The starting design was a nanobody that sat against the helical C-terminal stretch of phosphoglycolate phosphatase from Actinomycetes.

Target: MKPPTCLLLDLDGTLVDSAPGVTASAAEALRTVGAPVPDAPTLRGFVGPPMYDTFRHVVGLDEPAARAALAAYRAAYARGGASAATLYDGIPELLDTLVARGLPMGIATSKVQDQAELMARRFGLDSRLRTVCGVSDEAGRTTKRLVIRECVARLRAGGTDVRRPLMVGDRAYDIESAAAEGIPAVHVRWGYGGPAESAGAVACVAEPAELAQLVDLLHHTETAETEDEHA

Starting nanobody: EVQLVESGGGLVQPGRSLTLSCAASGFTSGNYYSGWYRQAPGKQRELVAAILDSVRLNIDSVRGRFTISRDNAKNSIYLQMNSLRPEDTALYYCARSEKGGNFRSAKFYWGQGTQVTVSS

This is the structural model for those sequences.
Amino acid sequence: MKPPTCLLLDLDGTLVDSAPGVTASAAEALRTVGAPVPDAPTLRGFVGPPMYDTFRHVVGLDEPAARAALAAYRAAYARGGASAATLYDGIPELLDTLVARGLPMGIATSKVQDQAELMARRFGLDSRLRTVCGVSDEAGRTTKRLVIRECVARLRAGGTDVRRPLMVGDRAYDIESAAAEGIPAVHVRWGYGGPAESAGAVACVAEPAELAQLVDLLHHTETAETEDEHA
Amino acid sequence: EVQLVESGGGLVQPGRSLTLSCAASGFTSGNYYSGWYRQAPGKQRELVAAILDSVRLNIDSVRGRFTISRDNAKNSIYLQMNSLRPEDTALYYCARSEKGGNFRSAKFYWGQGTQVTVSS
């Protein structure tokens, strides 16, 4: 694998530990529609993938109930759920390191666009990133695949070299969505996904500093391949 | 003077295993970029596996079959090759570079190579 020309970063479970707010808001949404609230391990599995799909296909709500739960979830999250999030240890240092190396980055998240922008601004992420791309029902951008496609388009429009994007995320959904766009993905092990969710990733990293080491490793391998010392 | 010496190559049947070793001398102790590369007849030299600090990388075709490891006390790196296939037939090289600095200008040191031949 050649060094990436830009990174696409998931938000929840990758840059930001948002589980307390996400799981509390999901539980409130389920209560609002009269559905059973699952146990804590099950609720943690809701963090990352689109919440509508989770309500429809994991919880098993019908379309009207899932839409009502989604509206209740978004309202609860906006009222206070978002404020419970924190940065993962090592993320500010990682982003500063990658900026210093001239590696452009954008956020590609299943979080609603407005909330993703607020969160990026709250943590000062927007000063280190070229774009923040989330879900928008209005724009018809409702899947991680469409978010990734839009994130790449925004980076390109801003002058970023997008020939070799690399997706970075903690859930199988991130890896699968990137693969559907022909984009390789790295699995981060500090988020919410389990070890089995790394299937299809080109590499796994256990802490933020290892992502910077992986970028260095890829550059060293490229330099070695272009060093024509072998006759 | 710095030296890298590979060993452990040979002729093996498909499905068998080999362990390649690369002994380094003349380097200071520490965590260097280290890699195994291979070159099959008529092909360009390609990365097989690499290690830098705590991060490892394998190319897709060997993922799950080959494992790079490092023993800093012996100043050696290894390539464990399991489930060998005819397409793994190549001359295998050990490479090492300076830790840190500008990777675009990093000086690389190479061994002479060890032949691995996988055939019935």

Every interface described here was modelled, and every effect on binding was computed from those models rather than measured. Residues are numbered sequentially along each chain, not by an antibody scheme.

The nanobody's A50, L52 and L57, all in CDR2, gathered around target L217, while S54 hydrogen-bonded to target E210 and Q213. Y33 of CDR1 and F103 and F108 of CDR3 surrounded target H220. Farther along the helix, framework residues Y37, L47 and W110 covered target T221 and A224.

The first round brought Y33I, L52K, D53H and R104L into the nanobody and was predicted to weaken binding sharply. Y33 had spanned target L217, H220 and T221, and L52 had rested on target D216 and L217. No reliable pose emerged, but losing a broad ring and placing a charge beside a leucine may both have hurt.

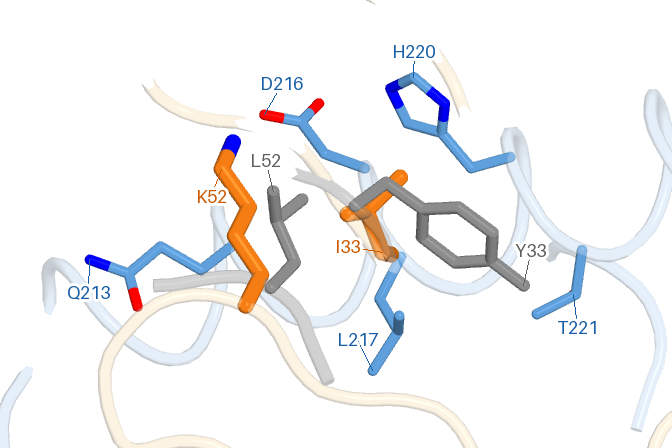
Y33I and L52K, overlaid on the earlier pose near target D216, L217, H220 and T221, with old side chains gray, new ones orange and target residues blue. Throughout, dashed lines are the polar contacts of just the one model drawn; the text counts only contacts that most of the models share.

A50P and F103V, tried next on the starting design, were predicted to weaken binding. A50 had touched target L217, and F103 had lain against target H219 and H220 while its backbone bonded to target T223. The variant could not be placed with confidence; proline may have strained CDR2, and valine offered less reach than phenylalanine.

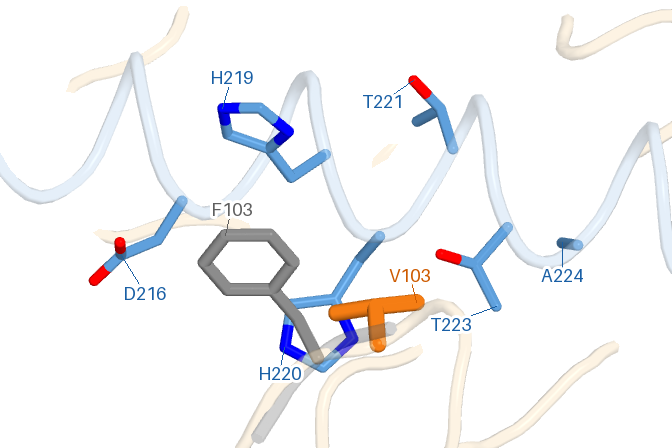
F103V, overlaid on the earlier pose near target H219, H220 and T223.

Round three combined I51V, V55Y, F103N and R104S, and predicted binding weakened greatly. I51 and R104 had only grazed the target, whereas V55 had nestled against target E210, Q213 and L214. Crowding there and the loss of the F103 ring were plausible causes, though the new pose was uncertain.

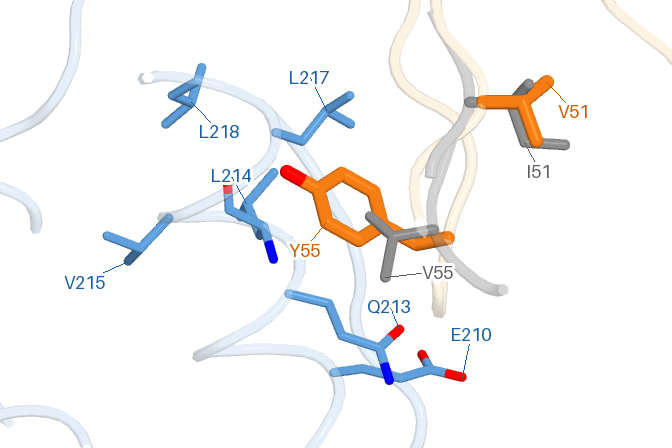
V55Y and I51V, overlaid on the earlier pose near target E210, Q213, L214 and L217.

With L52F, L57F, F103I and R104L, binding was again predicted to weaken markedly. Both original leucines had met target L217. The pose was unresolved, but since every replacement was hydrophobic, the result suggested that this surface also demanded a particular shape.

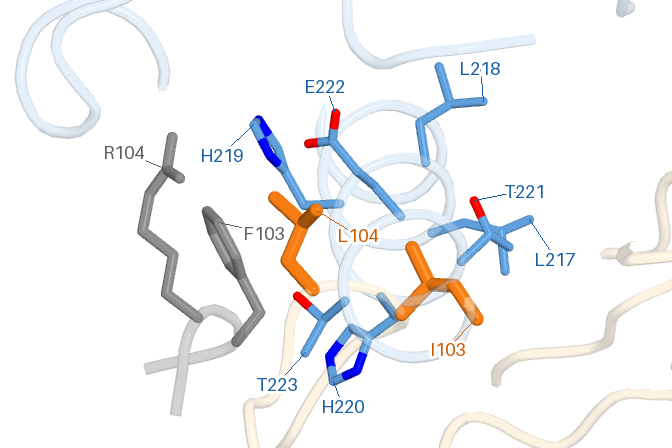
F103I and R104L, overlaid on the earlier pose near target H219, H220 and T223.

The pairing of D53S and V55Y in round five was predicted to weaken binding. Both original residues had leaned on target Q213. Tyrosine may have been too bulky for the valine's niche, although there was no dependable pose and neither change was tested alone.

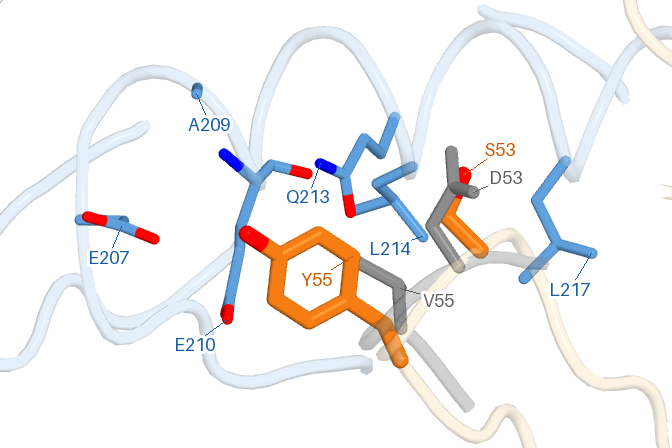
V55Y and D53S, overlaid on the earlier pose near target E210, Q213 and L214.

L52Y and F108K followed and were predicted to weaken binding severely. F108 had stretched across target H220, T223, A224 and E227. A lysine could in principle pair with that glutamate, but its flexible chain probably made a poor substitute for a flat ring. No convincing pose was found.

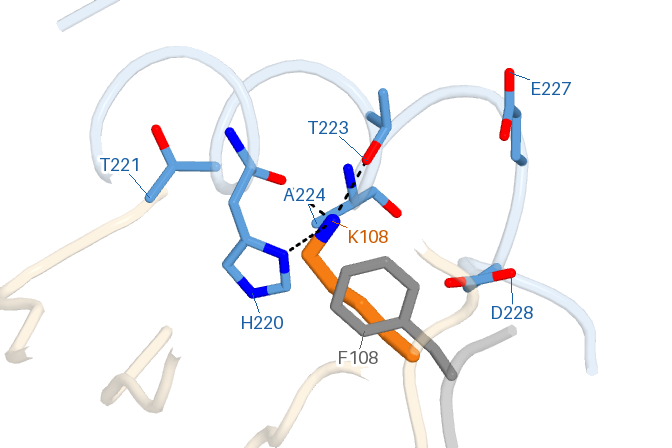
F108K beside target H220, T223, A224 and E227.

Round seven introduced A50M, S54Y, R104Y and F108N, with a large predicted weakening of binding. Two small residues had grown, one facing target L217 and the other bonded to target E210 and Q213, and the ring at 108 was gone. Without a settled pose, crowding could not be distinguished from lost packing.

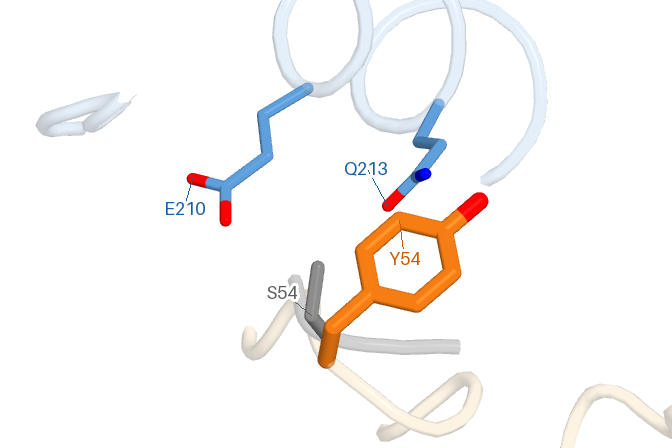
S54Y, overlaid on the earlier pose near target E210 and Q213.

Together, L52V, D53T, R56T and E98H were predicted to weaken binding substantially. R56 and E98 had been marginal to the interface, while L52 and D53 had covered target Q213, D216 and L217 between them. Valine may have fallen short of the helix, but the pose was uncertain and the old contacts did not explain so large a loss.

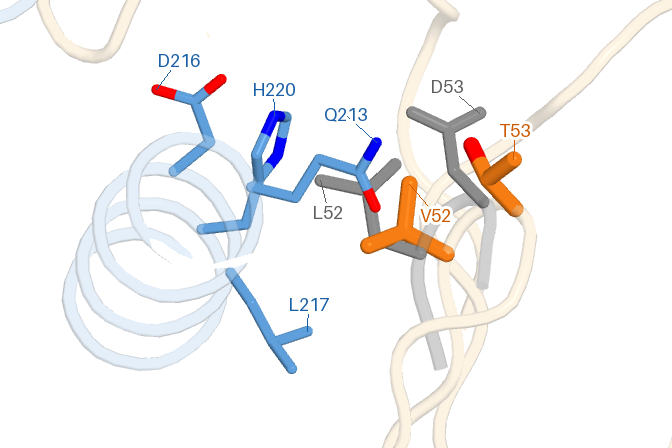
L52V and D53T, overlaid on the earlier pose near target Q213, D216 and L217.

In round nine, A50G, I51L, L52T and F103N were predicted to weaken binding. The nanobody adopted a different pose, in which G50 and L51 made no lasting contact and T52 only brushed target E210, Q213 and L217. N103 left the target histidines for a faint touch on target A100 and R101. Thinner packing around both L217 and the histidines may have allowed the shift.

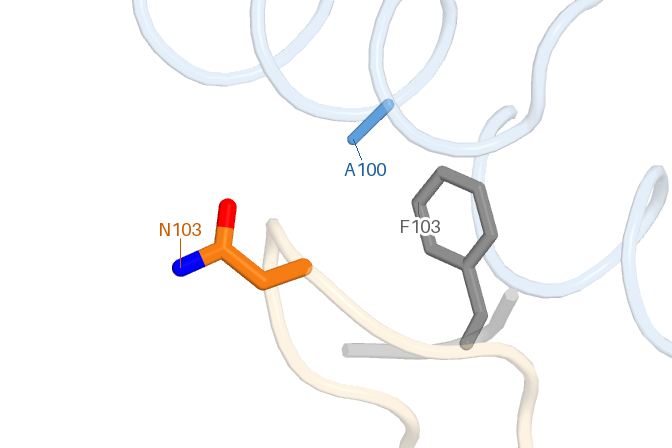
F103N near target A100, with the old binder overlaid on the new pose.

L52Y, D53S, E98S and F103R were also predicted to weaken binding. Y52 kept the leucine's contacts, S53 hydrogen-bonded to target Q213, and nanobody R63 bonded to the backbone of target A201. However, R103 held only target H219, giving up the packing on H220 and the bond to T223, and position 98 lost its light touch on H220. The new hydrogen bonds apparently did not repay those losses.

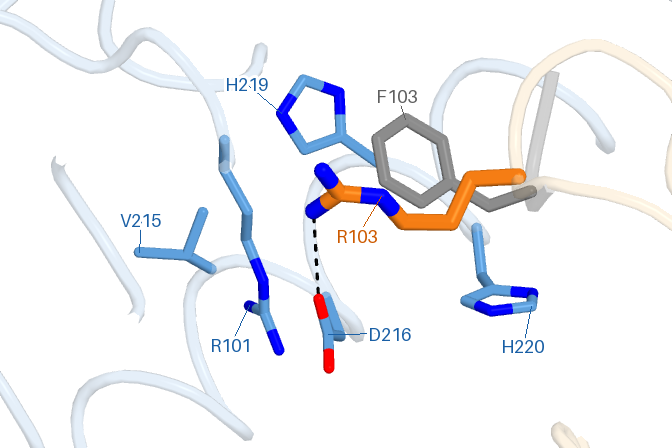
F103R beside target R101, D216, H219 and H220.

Round eleven, still built on the starting design, made the changes Y33F, D53N, R104L and F108A, and predicted binding weakened steeply. Position 33 lost only a hydroxyl, but alanine at 108 removed a whole ring from the helix between target H220 and E227. That seemed the likelier cause, though no trustworthy pose supported it.

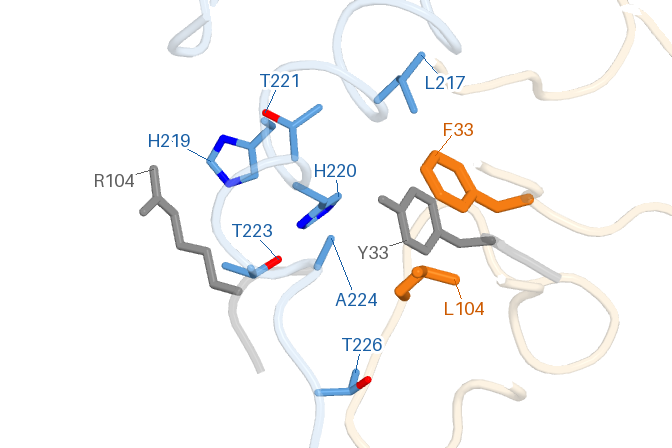
Y33F and R104L beside target L217, H219, H220, T221 and T223.

G101P and F108Y, in round twelve, were predicted to strengthen binding greatly. Y108 preserved the phenylalanine's packing and added a hydrogen bond to target H220, whose imidazole can act as donor or acceptor. Nanobody Y37 also gained a bond to the backbone of target T221 and contact with target E225. P101 made no steady contact but may have stiffened CDR3, so the gain could not be assigned to tyrosine alone. Both changes entered the working design.

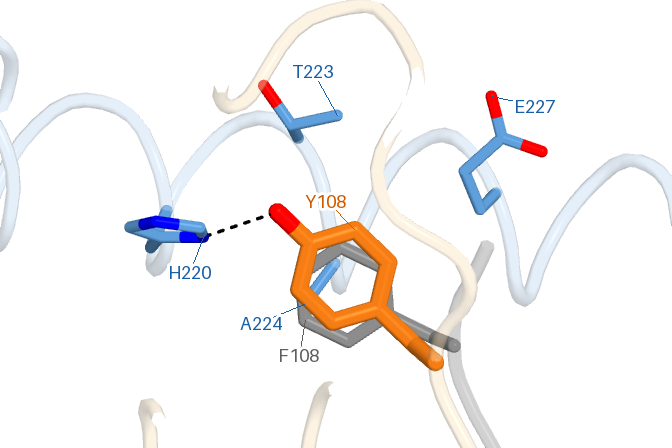
F108Y beside target H220, T223, A224 and E227.

Adding G30D, D53G, K99Y and F103Y to that working design was predicted to strengthen binding further. Y103 stayed against target H219 and H220 and now hydrogen-bonded to H219, again adding a polar contact without sacrificing the ring. G53 nearly let go of target Q213, but the backbone of neighbouring S54 bonded to it, perhaps helped by glycine's flexibility. D30 and Y99 had no consistent target partner, and nanobody W110 lost contact with target D228. All four changes were carried forward, their separate contributions unknown.

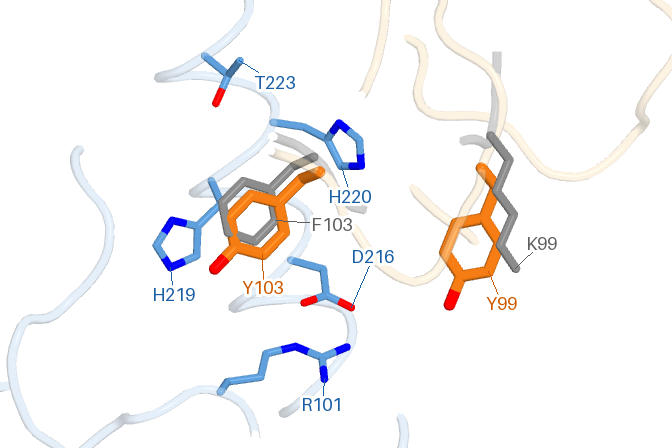
F103Y and K99Y, shown with target D216, H219, H220 and T223.

Round fourteen applied L52V and Y108D to the updated working design and was predicted to weaken binding drastically. Aspartate removed the ring that had bonded to target H220 and put a negative charge near target E227, while valine shortened the side chain facing target L217. Either could have contributed, and the pose remained undetermined.

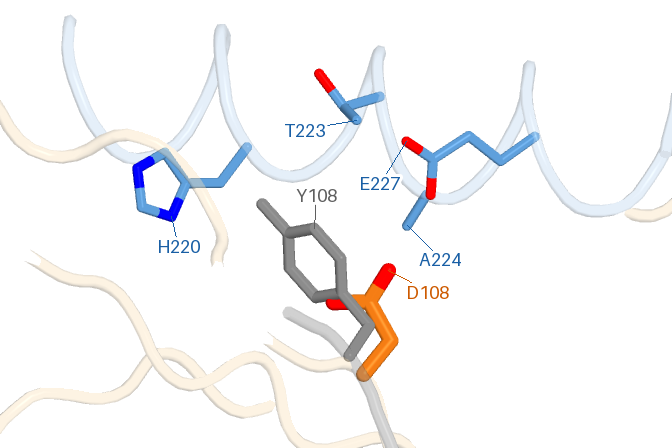
Y108D beside target H220, T223, A224 and E227.

The best design was therefore that of round thirteen, carrying G30D, D53G, K99Y, G101P, F103Y and F108Y. It was predicted to bind far more strongly than the starting design, with moderate confidence in the modelled interface.

Final nanobody: EVQLVESGGGLVQPGRSLTLSCAASGFTSDNYYSGWYRQAPGKQRELVAAILGSVRLNIDSVRGRFTISRDNAKNSIYLQMNSLRPEDTALYYCARSEYGPNYRSAKYYWGQGTQVTVSS

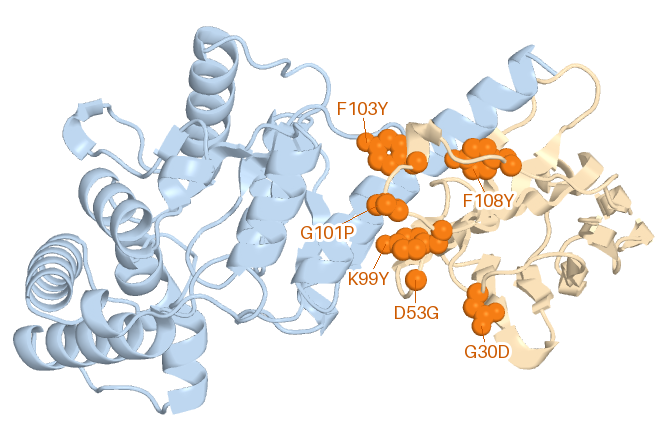
The final complex, with the target pale blue, the nanobody pale orange and side chains that differ from the start as orange spheres.

Against this target, the predictions favored aromatic rings at nanobody positions 33, 103 and 108, clustered around target H220. Tyrosine at 103 and 108 combined packing with hydrogen bonds to the target histidines. Around target L217 they favored the compact aliphatic set of A50, L52, V55 and L57, with a small polar S54 serving target E210 and Q213, while framework Y37, L47 and W110 covered the far end of the helix. They disfavored every variant that put a nonaromatic residue at 33, 103 or 108 or altered the aliphatic set, although such changes always came in combination. The favored pattern was to preserve the existing packing and add hydrogen bonds at its edges.